A binding site made of short helices and loops, with acidic and basic side chains close together, poses a chemical problem: a binder must find enough nonpolar surface to pack against while supplying partners for the polar groups it covers. Here the site belonged to an HTH cro/C1-type domain-containing protein, and the binder was an antibody Fv. All structures were computed, so every effect on binding is a prediction, not a measurement.

Target sequence: MKTKHYLQRYIAQKVKYLRKKQNMSQEELSERADLGLKYINQLENQNVNLTIHSLEKVISALELTPEEFFNFDSLEASSDPTDSLSLKRVNMKIKQLPVGKREKILTIFEDLLDSL

Starting Fv: VH: DVQLQESGPSLVKPSQTLSLTCSVTGDSITHGFWSWIRKFPGNRLEYMGYVDYLDIKRYNPSLKSRISITRDTSKNQYYLDLNSVTTEDTATYYCANLPQGYWGQGTLVTVSA VL: DIVLTQSPATLSVTPGNSVSLSCRASQSIGQNLHWYQQKSHESPRLLIKYADELMSGIPSRFRGRGRGTRFRLSINSVETEDFGMYFCQQRNNGHNTFGGGTKLEIK

Here is the predicted structure of the unmutated complex.
């Protein structure tokens, strides 16, 4: 069932890690981000239709810049090798895509970065 | 290099509003978190609040009824307004871009009749 | 409010010796405790975030530990450049507070 959505998994893992380090419940972070009370629970379980707008509110509520949040080298390593993310690994995967798919993915990524 | 410089009056009368400006060079205030911190006589630090890259403001609850932090992205400046000051508000005020660790030099504001 | 109590207020040490600075929170803050150094005539510098995560560029002789209400900053083999003020800071839903500080001075 579950597809390998590396960015979605990275976001869920990073949000959970940072929330726990800051001693917040899921509900507290949801409220701080001005989102529905169950939003962070759904995000951490990868059960939400995540929008760029909602994501930036969560990142701000964690008191991070987008650059700090998306620092792939700082993510704690997963015990599952296929779940790890790094900028180098993401870059390699993007370079291996057919040109049309590469352009689409790069456009989405640029839109995310520009919205921040 | 990011540089921050506080400016504003050094003397404010009780019950007035303390207004300070932080001028930022070397980076845009549309990136990051832009804070005000003050240091009281006796070296106690108090975090006052911030405005961030989404123009979201978060304030120290002890100041919430009196504080306003705003920004002007066209001037690359952000501001502190602290209402209804008393002599207990006498402190050195710092603007800062945290956690990156860039701070202004600080400006002493004395509240006295 | 969460009160951070730092002890001792002043710590005198001969360079080469090791020291440990204490920060106690009035209620549990998990690991949401951060350490700053401020030397004379300098801006504060973040040393350690989230109790034990050493910031890039900070010497490995600095070590943080703790969880809940009791936190410590250790400096192994103090160097002359380490003298100055040390502050702990906590975040609680956007409300940051600082401890009163510990002055590390040459004995």
């Amino acid at each position: 069932m579950k597809t390998k959505h590396y960015l979605q998994r990275y976001i869920a893992q990073k949000v959970k890690y940072l929330r726990k380090k800051q001693n917040m419940s899921q509900e507290e972070l949801s409220e701080r981000a001005d989102l529905g009370l169950k939003y962070i629970n759904q995000l951490e379980n990868q059960n939400v239709n995540l929008t760029i707008h909602s994501l930036e509110k969560v990142i701000s509520a964690l008191e991070l810049t987008p650059e700090e949040f998306f620092n792939f080298d700082s993510l704690e390593a997963s015990s599952d090798p296929t779940d790890s993310l790094s900028l180098k690994r993401v870059n390699m995967k993007i370079k291996q895509l057919p040109v049309g798919k590469r352009e689409k993915i790069l456009t989405i990524f640029e839109d995310l970065l520009d919205s921040l | 290099d990011v540089q921050l410089q506080e400016s504003g009056p050094s003397l404010v009368k009780p019950s007035q509003t303390l207004s300070l400006t932080c001028s930022v060079t070397g980076d845009s205030i549309t990136h990051g978190f832009w804070s005000w911190i003050r240091k009281f006589p006796g070296n106690r630090l108090e975090y006052m609040g911030y405005v961030d890259y989404l123009d979201i403001k978060r304030y120290n609850p002890s100041l919430k009824s009196r504080i306003s932090i705003t920004r002007d992205t066209s001037k690359n400046q952000y501001y502190l307004d602290l209402n209804s000051v008393t002599t207990e508000d006498t402190a050195t005020y710092y603007c800062a871009n945290l956690p990156q660790g860039y701070w202004g030099q600080g400006t002493l504001v004395t509240v006295s009749a | 409010d969460i009160v951070l109590t730092q002890s001792p207020a002043t710590l005198s040490v001969t360079p080469g010796n090791s020291v440990s600075l204490s920060c106690r929170a009035s209620q549990s803050i998990g690991q949401n405790l951060h350490w700053y150094q401020q030397k004379s005539h300098e801006s504060p510098r973040l040393l350690i975030k989230y109790a034990d995560e050493l910031m890039s560029g900070i010497p490995s002789r600095f070590r943080g530990r703790g969880r809940g209400t009791r936190f410590r900053l250790s400096i192994n083999s103090v160097e002359t450049e380490d003298f100055g003020m040390y502050f702990c800071q906590q975040r609680n839903n956007g409300h940051n507070t600082f401890g009163g500080g510990t002055k590390l001075e040459i004995k």

Numbering runs sequentially along each chain, without an antibody scheme. Binder residues are marked VH or VL, and all others belong to the target. At the start, VH lay mainly against the stretch from E56 to E68, while VL met K21 and Q22, and both chains reached E63. Each round mutated the parent sequence, meaning the best design up to that point.

## Round 1

The first mutations were VH Y53->W + VL N93->G. VH Y53, in CDR-H2, had rested against S60, T65 and P66 and hydrogen-bonded to the backbones of S60 and L64. VL N93, in CDR-L3, had only grazed R32.

The variant probably bound more strongly, according to the prediction, and became the parent sequence. The tryptophan gave up the S60 backbone bond but kept the other contacts and extended its packing to E56 and I59, while the glycine still grazed R32. Broader coverage by the indole ring was the likelier cause, although neither mutation was tested alone.

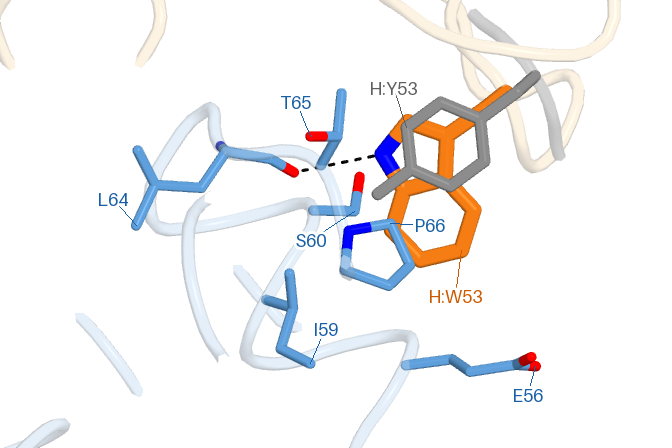
VH Y53->W beside target E56, I59, S60 and L64 to P66, with the old binder laid onto the new pose, the old side chain gray, the new one orange and target residues blue. Only one of the repeated predictions is pictured each time, with dashes for its possible hydrogen bonds; the text follows the consensus of the predictions, so the two can differ.

## Round 2

Next came VH F33->W + VH R58->E + VL G30->T. VH F33, in CDR-H1, had packed against E63, L64 and T65. VH R58, in CDR-H2, had lain along R32 and bonded to its backbone, and VL G30 had skimmed K21 and N23.

The binder bearing these mutations was predicted to engage the target far less tightly than the parent sequence did. No reliable bound structure emerged, so the cause was uncertain. Tryptophan may have been too bulky, and glutamate, though opposite in charge to R32, could not have replaced arginine as a hydrogen-bond donor.

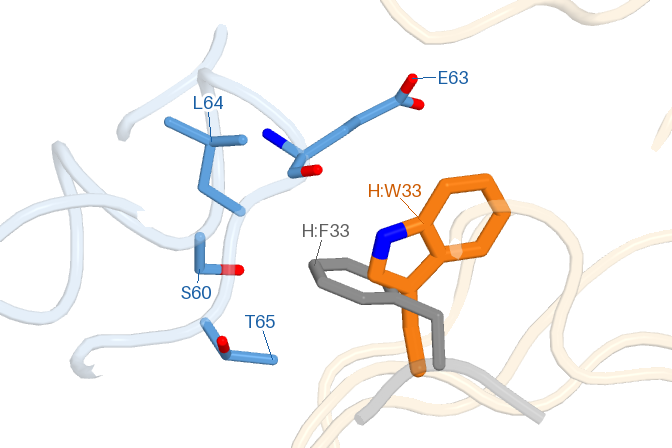
VH F33->W near target S60, E63, L64 and T65, with the variant laid onto the earlier pose.

## Round 3

VH I29->V + VL N96->K changed one residue in CDR-H1 and one in CDR-L3, neither of which had touched the target consistently.

The variant's predicted binding outperformed that of the parent sequence, and both mutations were carried forward. The lysine formed a salt bridge with E63, while the valine stayed out of contact. New hydrogen bonds also ran from VL N32 to the Q22 backbone and from VL N92 to N23, although VH R58 now sat close to the like charge of R32. Pairing the E63 carboxylate with a positive charge was the most direct explanation, but an indirect effect of the valine remained possible.

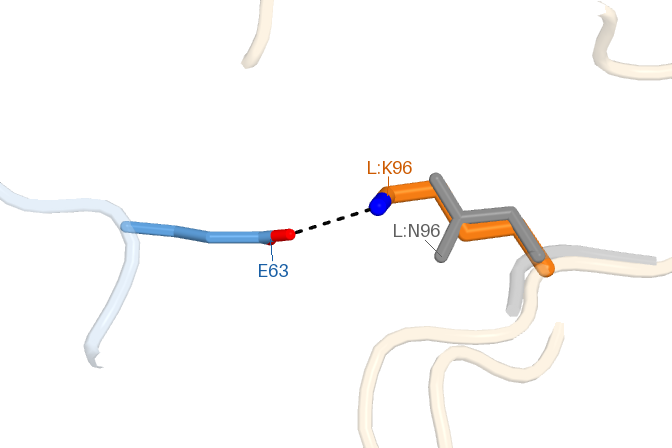
VL N96->K and target E63, with the old binder laid onto the new pose.

## Round 4

This round combined VL S28->E + VL K49->R + VL Y50->W. VL S28 had brushed N23, and the framework residue VL K49 had made no lasting contact. VL Y50, in CDR-L2, had covered K21 and Q22 and hydrogen-bonded to Q22.

In the model, the variant probably bound about as strongly as the parent sequence, which was retained. The tryptophan preserved the packing without the hydrogen bond, and the arginine stayed clear of the target. VL E28 gained a backbone hydrogen bond to N23, but VL N32 lost its bond to Q22 and VL N92 let go of N23. Gains and losses may have cancelled.

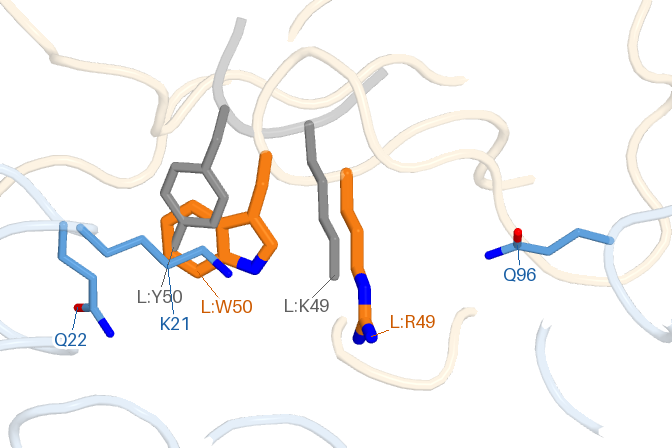
VL Y50->W and VL K49->R with target K21, Q22 and Q96.

## Round 5

VH Y50->N + VH Q100->R altered the partners of two target glutamates. VH Y50, in CDR-H2, had packed against and hydrogen-bonded to E63, and VH Q100, in CDR-H3, had bonded to E68.

The binder bearing this pair was expected to engage the target about as tightly as the parent sequence did, and was not adopted. The asparagine hardly reached E63, the arginine found no steady partner, and VL Y50 lost its bond to Q22. However, VH F33 and VH R58 both gained contacts with S60, which may have compensated.

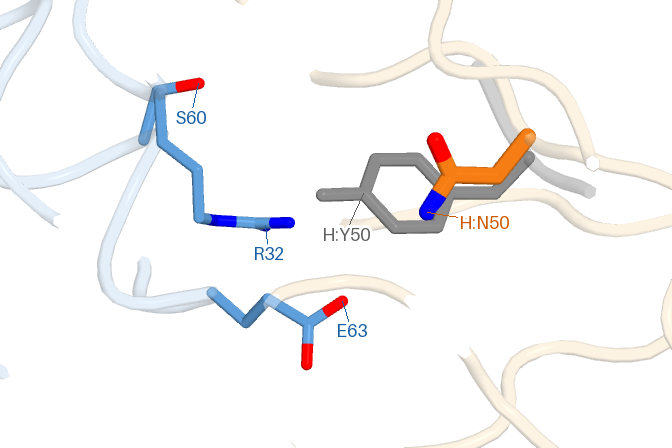
VH Y50->N with target R32, S60 and E63.

## Round 6

Three aromatic residues changed in VH F33->G + VH Y102->H + VL Y50->F. VH F33 had lain against E63 through T65, VH Y102 had made no steady contact, and VL Y50 had held K21 and Q22.

The variant's computed binding underperformed that of the parent sequence. Neither the glycine nor the histidine engaged the target, the new phenylalanine kept only K21, and VH Y50 lost its bond to E63. Removing the ring from the target loop and loosening the hold on Q22 could both have contributed.

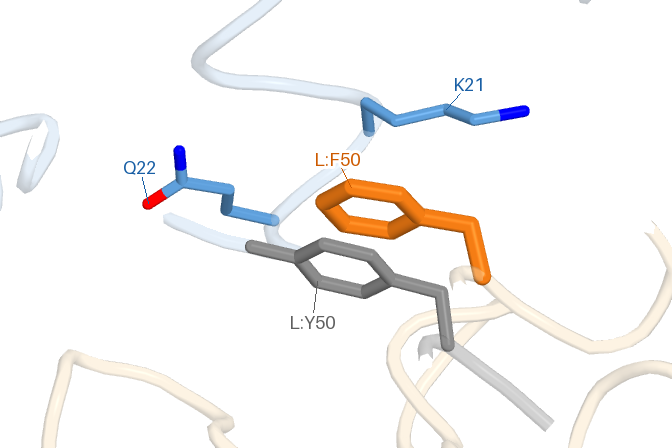
VL Y50->F with target K21 and Q22.

## Round 7

VH F33->Y + VL G93->E added a hydroxyl to the ring facing E63, L64 and T65, and put an acid where glycine had lightly touched Q22, M24 and R32.

The prediction was that this variant probably bound far less strongly than the parent sequence. It could not be placed confidently on the target, leaving no contacts to interpret. Together with round 2, the result suggested little spare room around VH F33, but the added glutamate could also have been responsible.

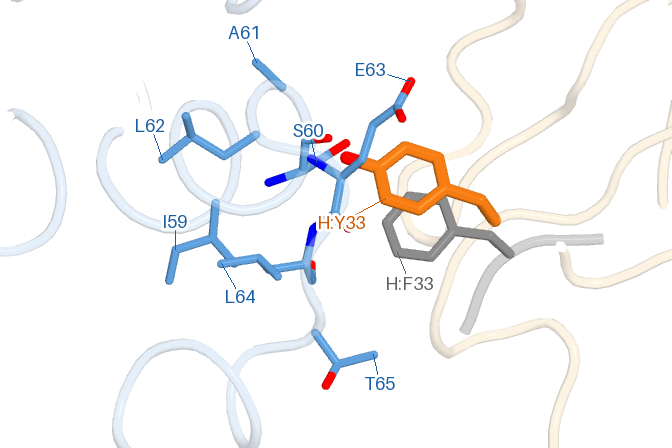
VH F33->Y beside target I59 through T65, with the variant laid onto the earlier pose.

## Round 8

In VL I29->V + VL G93->N, both original residues had been marginal contacts: the CDR-L1 isoleucine with N23, and the glycine with Q22, M24 and R32.

The binder bearing these mutations was modelled as engaging the target about as tightly as the parent sequence did, so the parent stayed. The valine still skimmed N23, and the restored asparagine made a backbone hydrogen bond to R32 without evident net benefit. This supported the inference that the glycine had mattered little in round 1.

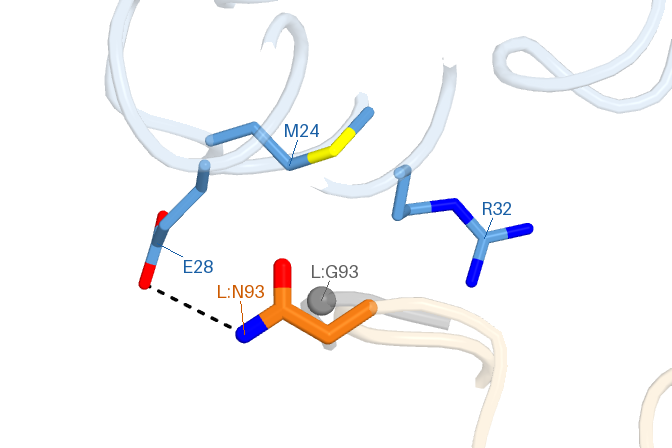
VL G93->N with target M24, E28 and R32.

## Round 9

VH W53->L + VL N32->I introduced two branched aliphatic side chains. VH W53 had spanned E56, I59, S60, T65 and P66 and bonded to the L64 backbone. VL N32, in CDR-L1, had packed against Q22 and bonded to its backbone.

The variant's predicted binding fell far below that of the parent sequence. The leucine reached only P66. The isoleucine packed against K21 and Q22 without a hydrogen bond, and VL Y50 lost its hold on Q22. New packing elsewhere, against S60 and E63, apparently could not replace the broad ring and the lost polar contacts.

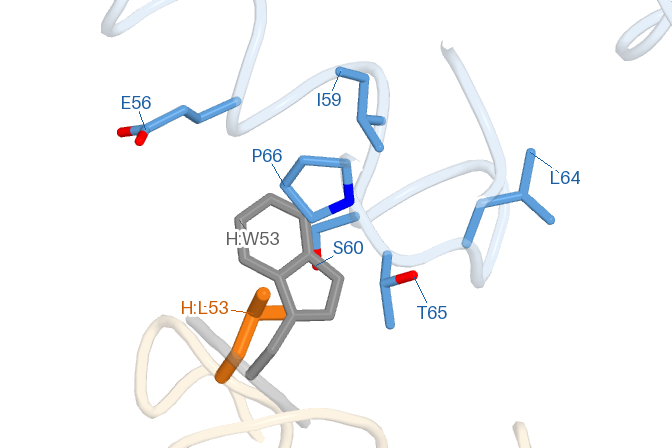
VH W53->L with target E56, I59, S60 and L64 to P66.

## Round 10

The mutations were VL I29->Y + VL E53->R + VL G94->Q. VL E53, in CDR-L2, had formed a salt bridge with K21. VL I29 had just reached N23, and VL G94 had grazed R32 and E63.

As modelled, the variant probably bound less strongly than the parent sequence. The arginine placed a positive charge beside K21, the other two new residues made no steady contact, and both VL N32 and VL Y50 lost their bonds to Q22. Turning an attraction into a repulsion was a plausible contributor.

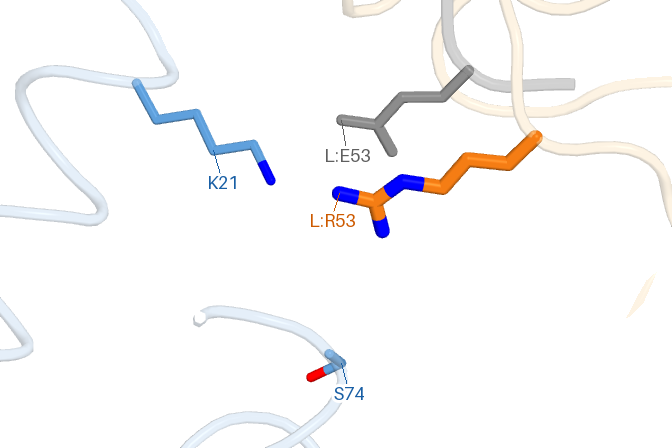
VL E53->R with target K21 and S74.

## Round 11

VH I56->T + VL S28->N + VL I29->V changed three lightly engaged residues. VH I56, in CDR-H2, had brushed S60, and the two CDR-L1 residues had brushed N23.

The binder bearing all three was predicted to engage the target more tightly than the parent sequence did, and replaced it. The threonine hydrogen-bonded to S60, VL N28 made a backbone hydrogen bond to N23, and VH L54 gained packing against S60. The valine remained marginal, as in round 8. A small hydroxyl-bearing residue plausibly suited the target serine better than a hydrocarbon did, though its share of the gain was not isolated.

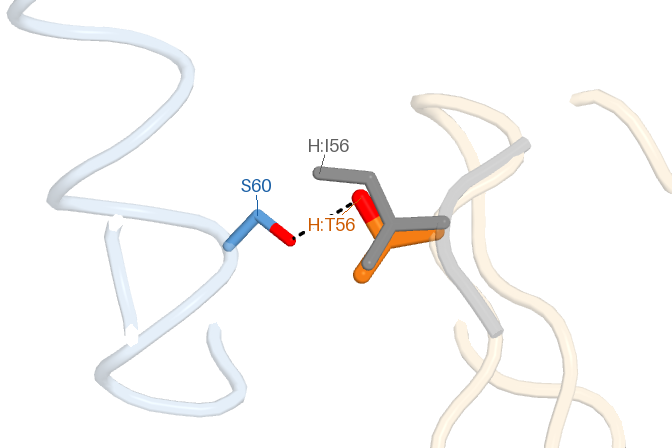
VH I56->T with target S60.

## Round 12

VH W53->Y + VL N28->S + VL K96->Y restored two starting residues and added a ring to CDR-L3. The tryptophan had covered the patch around I59 and P66, the asparagine had bonded to N23, and the lysine had paired with E63.

The variant's computed binding underperformed that of the parent sequence by a wide margin. VH Y53 regained the S60 backbone bond but missed E56 and I59, VL S28 scarcely met N23, and VL Y96 offered E63 packing and a neutral hydrogen bond in place of a salt bridge. VH F33, VH L54 and VH T56 each lost a contact too. The result was consistent with the indole and the positive charge both mattering.

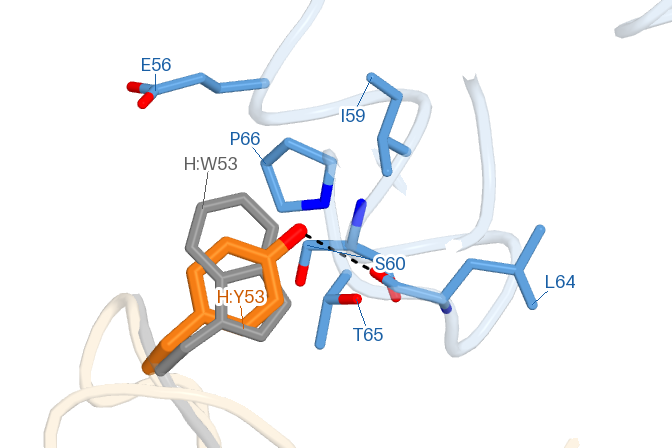
VH W53->Y near target E56, I59, S60 and L64 to P66, with the old binder laid onto the new pose.

## Round 13

VH Y50->H + VH W53->F + VH T56->S fell entirely within CDR-H2. The old residues had hydrogen-bonded to E63, the L64 backbone and S60, respectively, and both rings had supplied packing.

By prediction, the variant probably bound less strongly than the parent sequence. All three hydrogen bonds disappeared, and the phenylalanine covered only I59, S60 and P66, although VH F33 gained packing against S60. Chemically similar replacements apparently lacked the reach or bonding geometry of the originals.

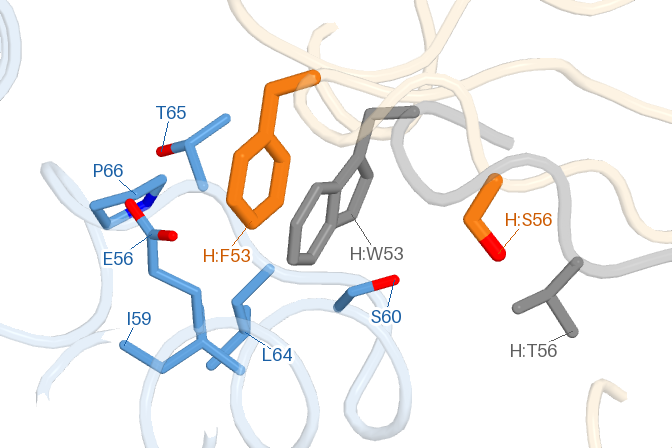
VH W53->F and VH T56->S with target E56, I59, S60 and L64 to P66.

## Round 14

In VH L54->H + VH R58->Y, the CDR-H2 leucine had rested on E56, K57 and S60. The arginine had packed against R32 and bonded to its backbone despite their shared charge.

The binder bearing this pair was expected to engage the target far less tightly than the parent sequence did. The histidine kept E56 and S60 but lost K57, and the tyrosine made no steady contact. A salt bridge gained between VL R91 and E63 did not make up the difference. As in round 2, removing the arginine may have cost more in contacts than it relieved in repulsion.

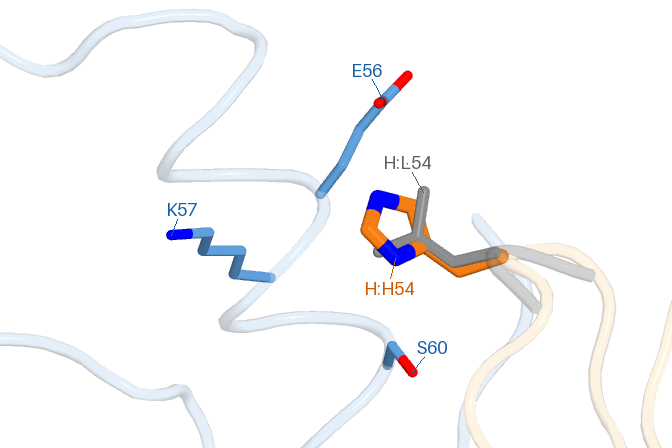
VH L54->H with target E56, K57 and S60.

## Round 15

This round tested VH H31->T + VH L54->E + VH Q100->S. In the parent sequence, only the leucine had made steady contact, with E56, K57 and S60. VH Q100 no longer held E68.

The variant's predicted binding fell far short of that of the parent sequence. The glutamate lost the leucine's packing and sat near the negative charge of E56, the other new residues stayed out of contact, and VL N92 lost its bond to N23. Repulsion combined with lost packing was the likeliest explanation.

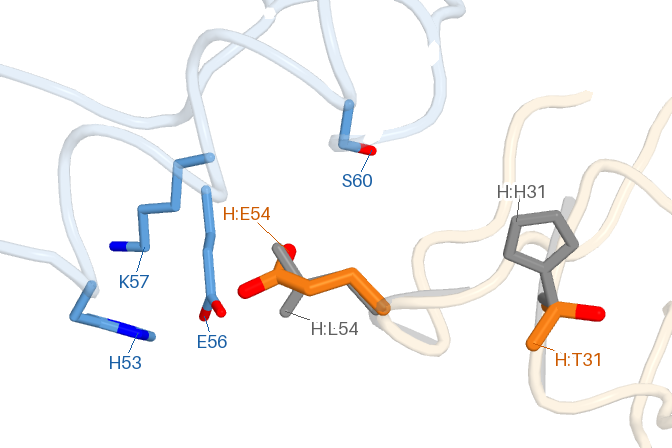
VH L54->E and VH H31->T with target H53, E56, K57 and S60, the old binder laid onto the new pose.

## The resulting design

The best design was that of round 11, carrying VH I29->V + VH Y53->W + VH I56->T + VL S28->N + VL I29->V + VL N93->G + VL N96->K. It was predicted to bind far better than the starting Fv, and its interface was modelled with confidence.

Final Fv: VH: DVQLQESGPSLVKPSQTLSLTCSVTGDSVTHGFWSWIRKFPGNRLEYMGYVDWLDTKRYNPSLKSRISITRDTSKNQYYLDLNSVTTEDTATYYCANLPQGYWGQGTLVTVSA VL: DIVLTQSPATLSVTPGNSVSLSCRASQNVGQNLHWYQQKSHESPRLLIKYADELMSGIPSRFRGRGRGTRFRLSINSVETEDFGMYFCQQRNGGHKTFGGGTKLEIK

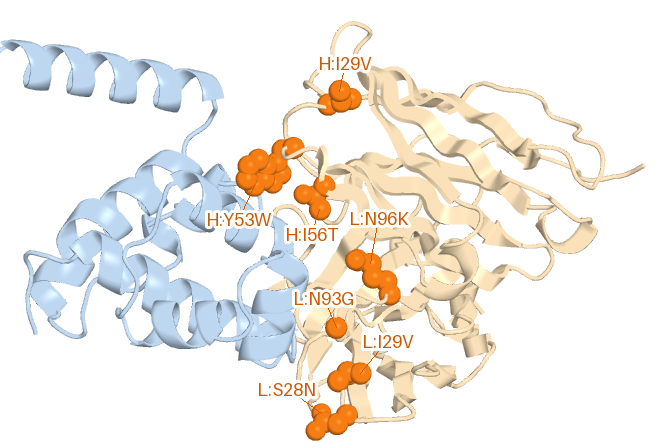
The whole final complex, with the target pale blue, the binder pale orange and the side chains that differ from the start as orange spheres.

Because mutations always came in groups, the preferences at single positions remained inferences. On VH, the predictions favored a broad ring with a hydrogen-bond donor, VH W53, spanning the target helix and the following loop. Beside it they favored nonpolar packing from VH L54, and short polar partners for S60 in VH D52 and VH T56. E63 was best served by the positive charge of VL K96 together with the rings of VH F33 and VH Y50, although VH Y50 was once replaced without net loss. VH R58 supplied a long donor to the R32 backbone.

Around K21 to N23, the predictions favored an acid at VL 53, an aromatic ring at VL 50, and hydrogen bonds from VL N28, VL N32 and VL N92. They disfavored designs that shrank VH W53, enlarged or removed the ring of VH F33, or replaced VH R58 or VL K96, as well as those that set an acid beside E56 or a base beside K21.